# Shaping a minibinder against a Roadblock/LAMTOR2 protein

The starting design is an 80-residue minibinder with no reliably predicted position on its target, a Roadblock/LAMTOR2 domain-containing protein from Gammaproteobacteria. All structures and binding changes described here come from computation, not laboratory measurement.

Target sequence: MSTTCQDEIRSILRLLKTSTQSDIIGACVVSTDGYLMASQMSTEIDGDRFSSMCASLLALARQMLTEVDIGEMQQVMVMGSNGISVLTYAGQNSVLALTTSPKAIQGRVLMESKRAAREIRRILEGDE

Starting design: MSAFEEFARMMEEIRQAPPEEREELAEEAFEFARKNPELYSSDGVNAEFLVIIVDGRRYLVTPAVGRRSGPLYPSVIQLN

The predicted pose of the binder on its target:
Amino acid sequence: MSTTCQDEIRSILRLLKTSTQSDIIGACVVSTDGYLMASQMSTEIDGDRFSSMCASLLALARQMLTEVDIGEMQQVMVMGSNGISVLTYAGQNSVLALTTSPKAIQGRVLMESKRAAREIRRILEGDE
Amino acid sequence: MSAFEEFARMMEEIRQAPPEEREELAEEAFEFARKNPELYSSDGVNAEFLVIIVDGRRYLVTPAVGRRSGPLYPSVIQLN
């Protein structure tokens, strides 16, 4: 991924954190292989470890959906005691991951994540 | 009664509820989970729970409670 693509994606991630009035406290884009591609996370979070865990989670979730034949997974929301994480595919090979405060409005976060992931997909895969 | 037993009861309550009540019951279950952080352990005995979204439909995937007699599969509950 070029440095220009990386800068564009970081700008999208910054806008996410601003436009939702602080319910989104961290955002990153990771590859489905578990590599960090762009980050607006707290510096206290190990981005490489987090990226690897996101990839593992998606693989497990996909495996579970195969068991119940529900269709193609688009988003996963992980409910934590101190907030939620939302993972949204941004194309075939990348995932937008968000973390939120515990007061986040789930529907808004899902919608904002889907919108941002679509823009990231355009940057990474193009509309060609 | 353990937090896991109470949470399992709440999941069954959601499953048995009419579809229009499920999101409110799920919110109660999520608030219960916030107060009981042992439900989020990843030590291999407890499964974390997920909400998976397919075309705007929300599916609660309940944790499989440890090994017991009989097969234990995670349940999938459509919330909307």

Each new design is made from, and compared with, the working design, meaning the best so far. Mutations always refer to the binder.

## 1. V76R

Binder Val76, in the third strand, becomes a long, charged arginine; the valine has no dependable contacts. Predicted binding is weaker. The binder still has no settled position, so contacts cannot explain the loss, and the starting design stays.

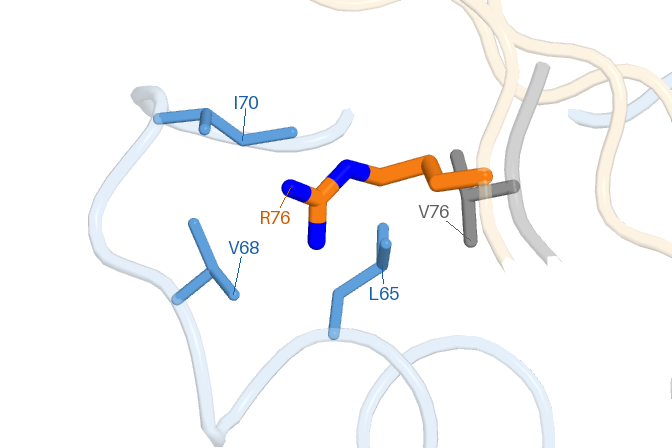
V76R, with the old side chain gray, the new one orange, and target Leu65, Val68 and Ile70 blue. These views use one predicted model apiece and draw its polar contacts as dashes; the discussion ignores those that don't recur across predictions.

## 2. R58S

Serine replaces binder Arg58, a second-strand residue whose partners cannot be assigned. The mutation is computed to be unfavorable and is dropped. Placement remains uncertain, leaving no structural explanation.

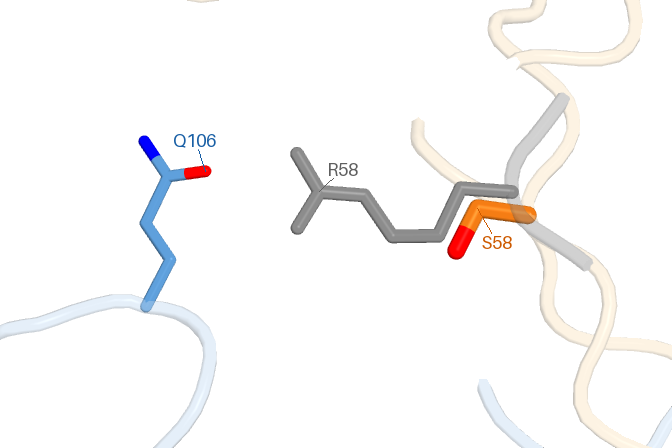
R58S, shown with target Gln106.

## 3. V54R

In the binder's first strand, Val54, also without reliable contacts, becomes arginine. This design is expected to be a weaker binder. It too lacks a trustworthy arrangement to interpret, and valine is retained.

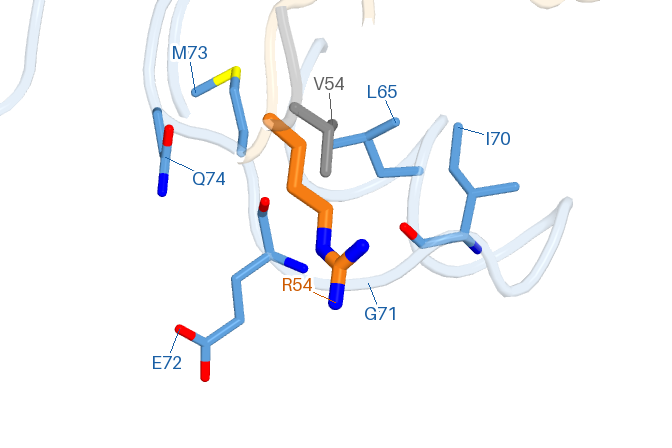
V54R, shown with target Leu65 and Ile70 through Gln74.

## 4. F30W

Binder Phe30, in the second helix and without assignable partners, grows to tryptophan. Predicted binding is stronger, and this becomes the working design.

The binder now takes a defined position. Trp30 rests against target Met79, Ile84 and Pro102 and hydrogen-bonds to the backbone of target Gly80. Tryptophan offers a broader ring than phenylalanine and an NH donor, which together probably anchor the helix.

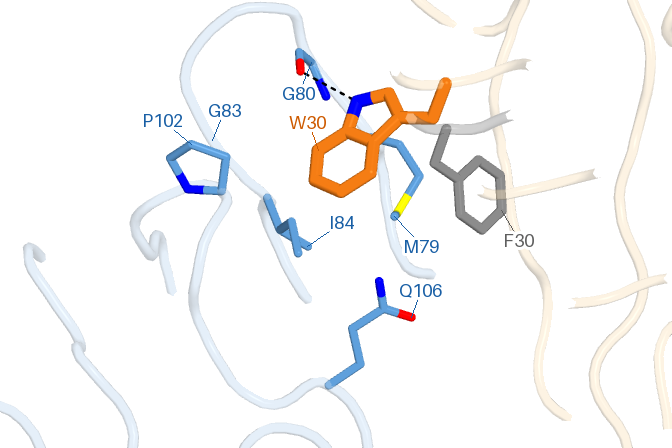
F30W among target Met79, Gly80, Ile84 and Pro102.

## 5. E48V

Valine replaces binder Glu48, a first-strand residue with no persistent target contact. The mutation is computed to be favorable and is carried forward.

Val48 makes no lasting contact either, but binder Tyr40 and Val51 now meet target Met79, and binder Ile52 meets target Val76. The effect appears indirect: valine favors strand geometry and may steady this segment.

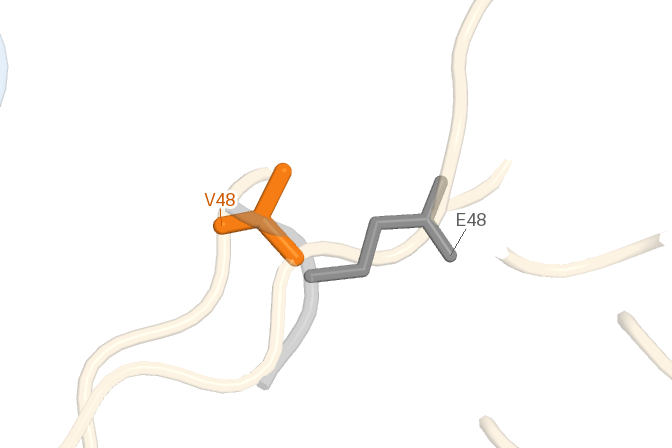
E48V, with no target residue near enough to draw.

## 6. W30L/V51Y/I53V/V61L

Binder Trp30 lies against target Met79, Ile84 and Pro102. In the first strand, Val51 pairs its backbone with target Met77 and touches Met79, while Ile53 pairs with target Gln74 and Gln75 and touches Leu110. Second-strand Val61 meets target Met64.

With all four changed, predicted binding is much weaker, and the working design stands. The defined placement disappears. Losing the tryptophan ring or crowding the strand with tyrosine could be responsible, but the effects cannot be separated.

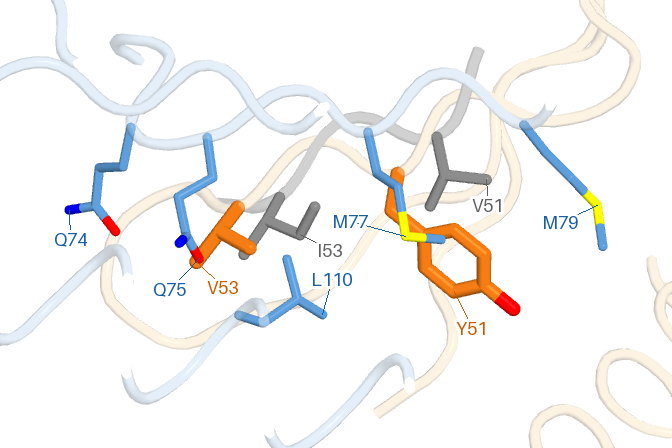
I53V and V51Y beside target Gln74, Gln75, Met77, Met79 and Leu110.

## 7. I53F

Binder Ile53, whose side chain lies against target Gln75 and Leu110, becomes phenylalanine. The result is expected to be a weaker binder, so isoleucine stays.

Phe53 keeps the backbone pairing and also reaches target Met77, but binder Trp30 and Arg34 lose contact with target Pro102. The larger ring may shift the helix away from its seat.

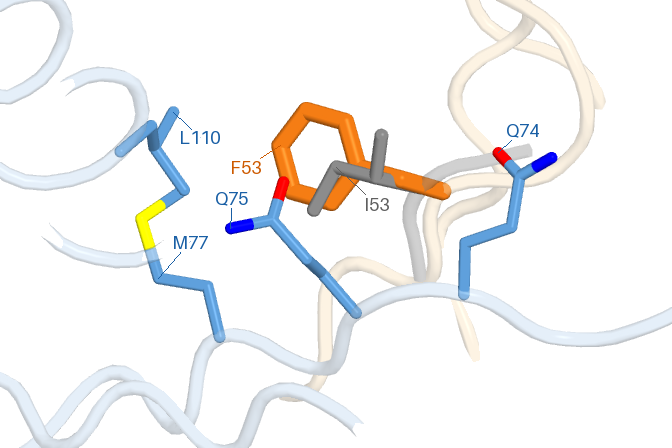
I53F beside target Gln74, Gln75, Met77 and Leu110.

## 8. F49M/I52A

Both mutations lie in the binder's first strand. Phe49 meets target Met79 through backbone hydrogen bonding and packing, and Ile52 touches target Ala61, Leu65, Met73 and Val76. The pair is computed to be favorable and enters the working design.

Met49 preserves the old contacts, whereas Ala52 reaches only target Leu65 and Met73. A smaller side chain may let the strand settle more comfortably, although this design alone cannot assign the credit.

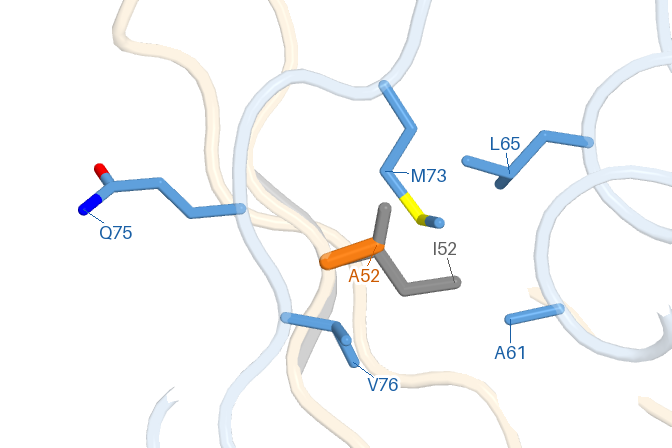
I52A among target Ala61, Leu65, Met73, Gln75 and Val76.

## 9. M49I/V61I/P63F/P71I

Binder Met49 pairs with target Met79. In the second strand, Val61 touches target Met64, and Pro63 touches target Leu60 and Met64. Binder Pro71, in a loop, has no consistent partner. Predicted binding is stronger, and all four mutations are kept.

Ile49 maintains the pairing, Ile61 spans target Ala61, Met64 and Leu65, and Phe63 covers target Leu60 and Met64, which Ile71 only grazes. Binder Leu50 gains contact with target Val76. Meanwhile, binder Ala52 leaves target Leu65, and binder Arg34 and Arg58 lose hydrogen bonds to target Ser81 and Gln106, respectively. Fuller coverage of the target's hydrophobic helix plausibly outweighs these losses.

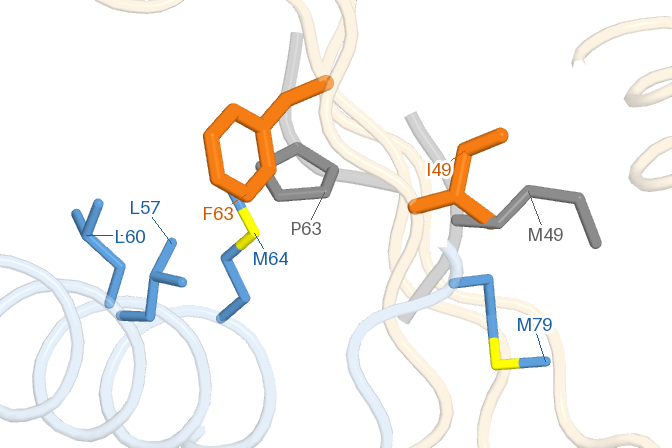
M49I and P63F with target Leu57, Leu60, Met64 and Met79.

## 10. I49L/F63Y

Leucine replaces binder Ile49, beside target Met79, and tyrosine replaces binder Phe63, on target Leu60 and Met64. The combination is computed to be strongly unfavorable and is discarded.

Both positions keep their partners, so contacts do not explain the drop. Tyrosine's hydroxyl may be costly to bury, or leucine may support the strand less well.

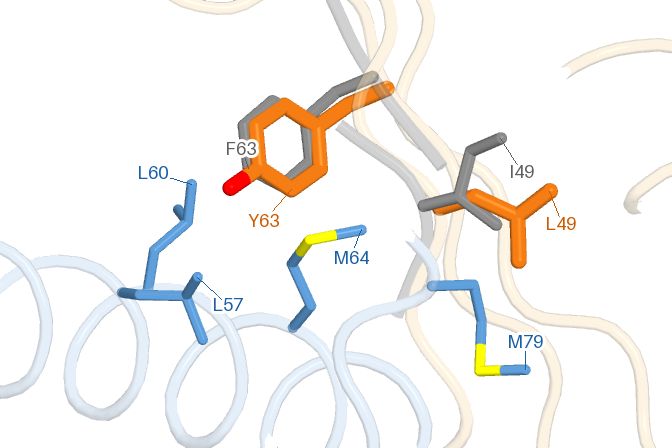
I49L and F63Y with target Leu57, Leu60, Met64 and Met79.

## 11. F63P

Binder Phe63, covering target Leu60 and Met64, returns to proline. Predicted binding is far weaker, so phenylalanine remains.

Pro63 retains target Leu60 but loses Met64. Contacts appear elsewhere without compensating: binder Ala52 with target Leu65, binder Val76 with target Val68, and a hydrogen bond from binder Arg58 to target Gln106. This reversal isolates the value of Phe63, whose ring probably shields the nonpolar helix surface. Proline may also distort the strand.

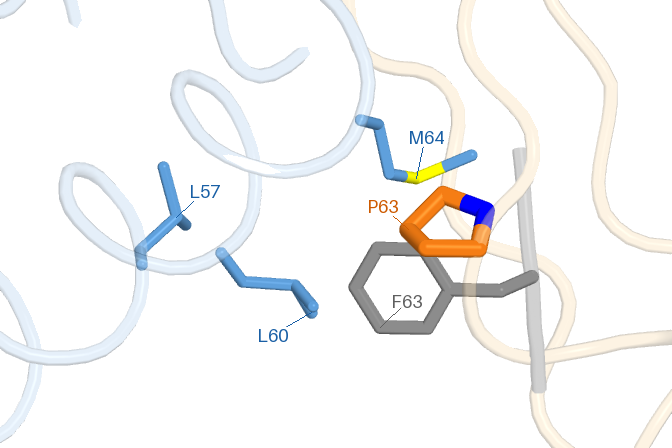
F63P opposite target Leu57, Leu60 and Met64.

## 12. A52I

Binder Ala52, which touches target Met73, reverts to isoleucine. This design is expected to be a much weaker binder and is set aside.

Ile52 additionally reaches target Ala61, Leu65 and Val76, but binder Val54 loses target Met73. The extra bulk seems to act as a wedge, supporting the idea that alanine helped in design 8. Touching more residues need not mean fitting better.

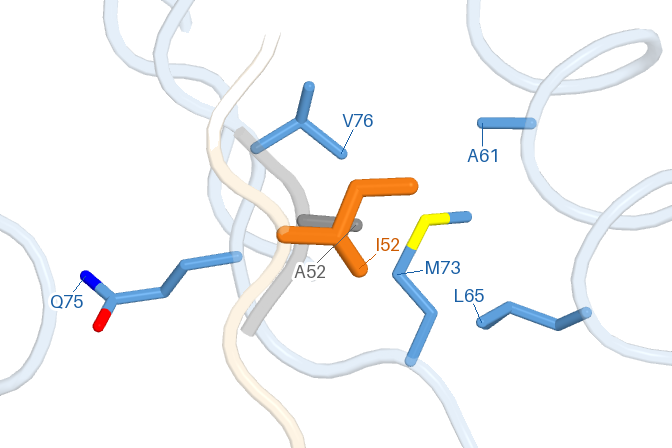
A52I among target Ala61, Leu65, Met73, Gln75 and Val76.

## 13. I53V

Binder Ile53, against target Gln75 and Leu110, is shortened to valine. The mutation is computed to be unfavorable and is not kept.

Val53 has the same partners, and binder Arg58 regains its hydrogen bond to target Gln106, so the contacts reveal no clear cause. Since phenylalanine also fared worse, isoleucine may simply fill this space best.

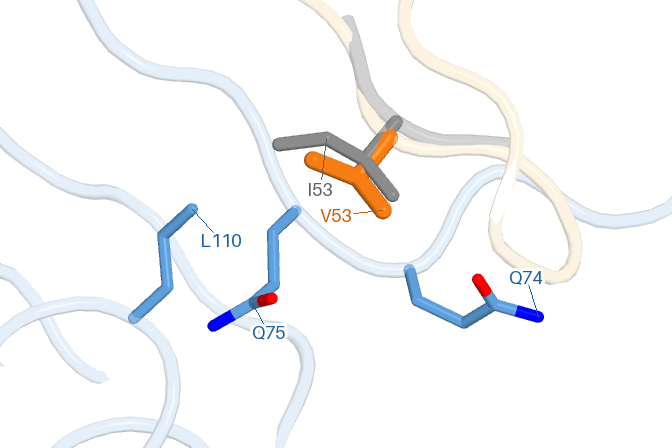
I53V beside target Gln74, Gln75 and Leu110.

## 14. L50I/I53N/F63A/P74I

First-strand Leu50 rests on target Val76 and Val78, Ile53 on target Gln75 and Leu110, and Phe63 on target Leu60 and Met64. Binder Pro74, in a loop, just brushes target Met64. Predicted binding is much weaker with these replaced, leaving the working design unchanged.

Ile50 trades target Val78 for Leu57, and Ile74 settles against target Met64. However, Asn53 loses target Leu110, and Ala63 leaves target Leu60 and scarcely reaches Met64. Lost hydrophobic packing is a likely cause, though no mutation is isolated.

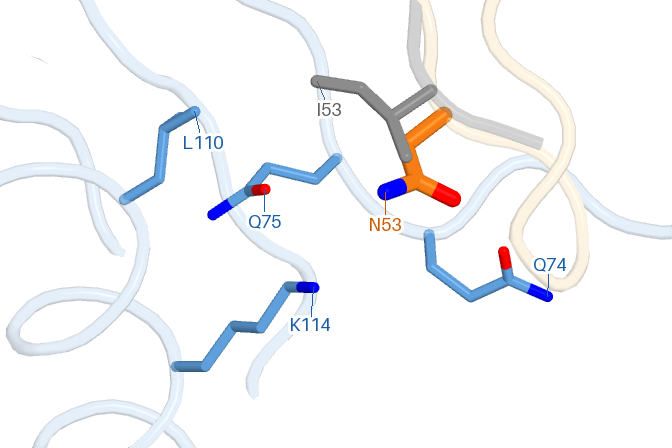
I53N with target Gln74, Gln75, Leu110 and Lys114.

## 15. W30R/V76A

Binder Trp30 lies on target Met79 and Ile84 and bonds to the Gly80 backbone, while binder Val76 touches target Met64. Changing both is computed to be highly unfavorable, and neither mutation is adopted.

The binder no longer has a dependable position. Charged arginine probably substitutes poorly for tryptophan on this nonpolar patch, but trimming the valine may contribute.

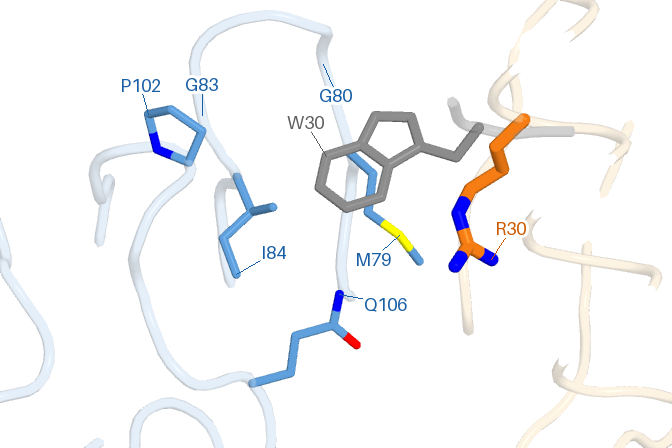
W30R with target Met79, Gly80, Ile84 and Pro102.

## 16. Y40D/I53T/Y59V/F63L

Binder loop residue Tyr40 lies along target Met79, Gly80 and Ser81, hydrogen-bonding to the Met79 backbone. Second-strand Tyr59 covers target Leu65 and Val68. Ile53 meets target Gln75 and Leu110, and Phe63 meets target Leu60 and Met64.

The mutated design is expected to be a far weaker binder and is rejected. Its placement is too uncertain to assign contacts. Removing three aromatic rings while adding polarity probably strips away too much packing, with individual shares unknown.

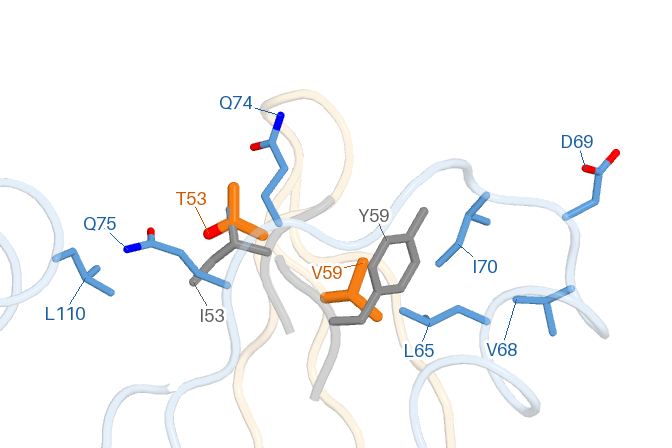
I53T and Y59V with target Leu65, Val68, Gln74, Gln75 and Leu110.

## 17. V54E/I61V

Binder Val54, against target Gly71, Glu72 and Met73, becomes glutamate. Binder Ile61, against target Ala61, Met64 and Leu65, returns to valine. Predicted binding is much weaker, and the working design is retained.

Again no reliable arrangement emerges. A negative charge near target Glu72 may be repelled, and valine may cover less of the helix; either or both could matter.

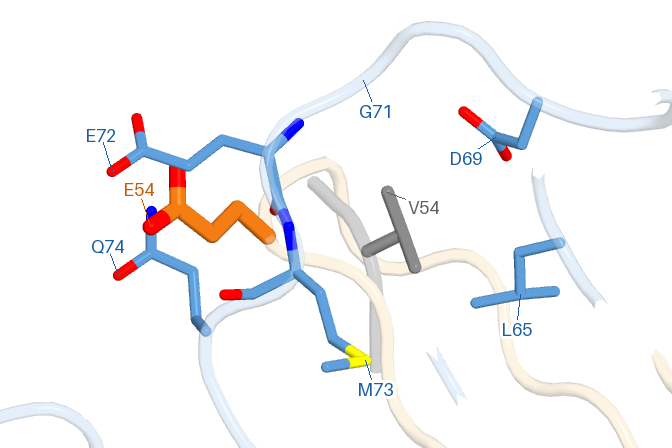
V54E, overlaid on the working design's pose, with target Leu65, Asp69, Gly71, Glu72 and Met73.

## The final design and what the target wants

Design 9 is the best overall, with predicted binding far stronger than at the start. It carries F30W/E48V/F49I/I52A/V61I/P63F/P71I.

Final sequence: MSAFEEFARMMEEIRQAPPEEREELAEEAWEFARKNPELYSSDGVNAVILVAIVDGRRYLITFAVGRRSGILYPSVIQLN

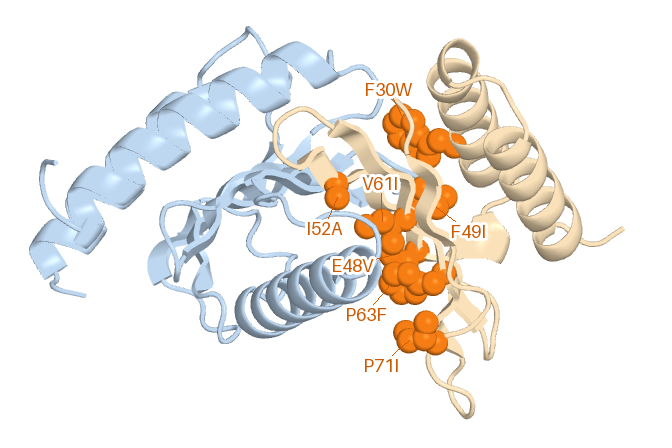
The final complex, with the target pale blue, the binder pale orange and side chains that differ from the start as orange spheres.

The predictions favor a binder strand paired along the target's Gln74 to Met79 strand. Binder Ile49, Val51 and Ile53 supply backbone hydrogen bonds, and Asp55 extends the pairing to target Glu72. Side-chain size matters here: small alanine is preferred at binder position 52, and isoleucine at 53 against target Leu110. Valine at binder position 48 appears to help indirectly.

They also favor hydrophobic cover on both flanks. On one, binder Trp30 and Tyr40 combine aromatic packing around target Met79 with hydrogen bonds to the target backbone. On the other, binder Phe63 covers target Leu60 and Met64, with binder Tyr59, Ile61 and Val76 extending the patch toward target Val68. Of these, Trp30 and Phe63 have direct support from single mutations.

The clearest things to avoid in the binder are isoleucine's bulk at 52, proline at 63, and either phenylalanine or valine at 53. Charged or more polar replacements at 30, 40, 53, 54 and 63 also accompany weaker predicted binding, although most of that evidence comes from combined mutations.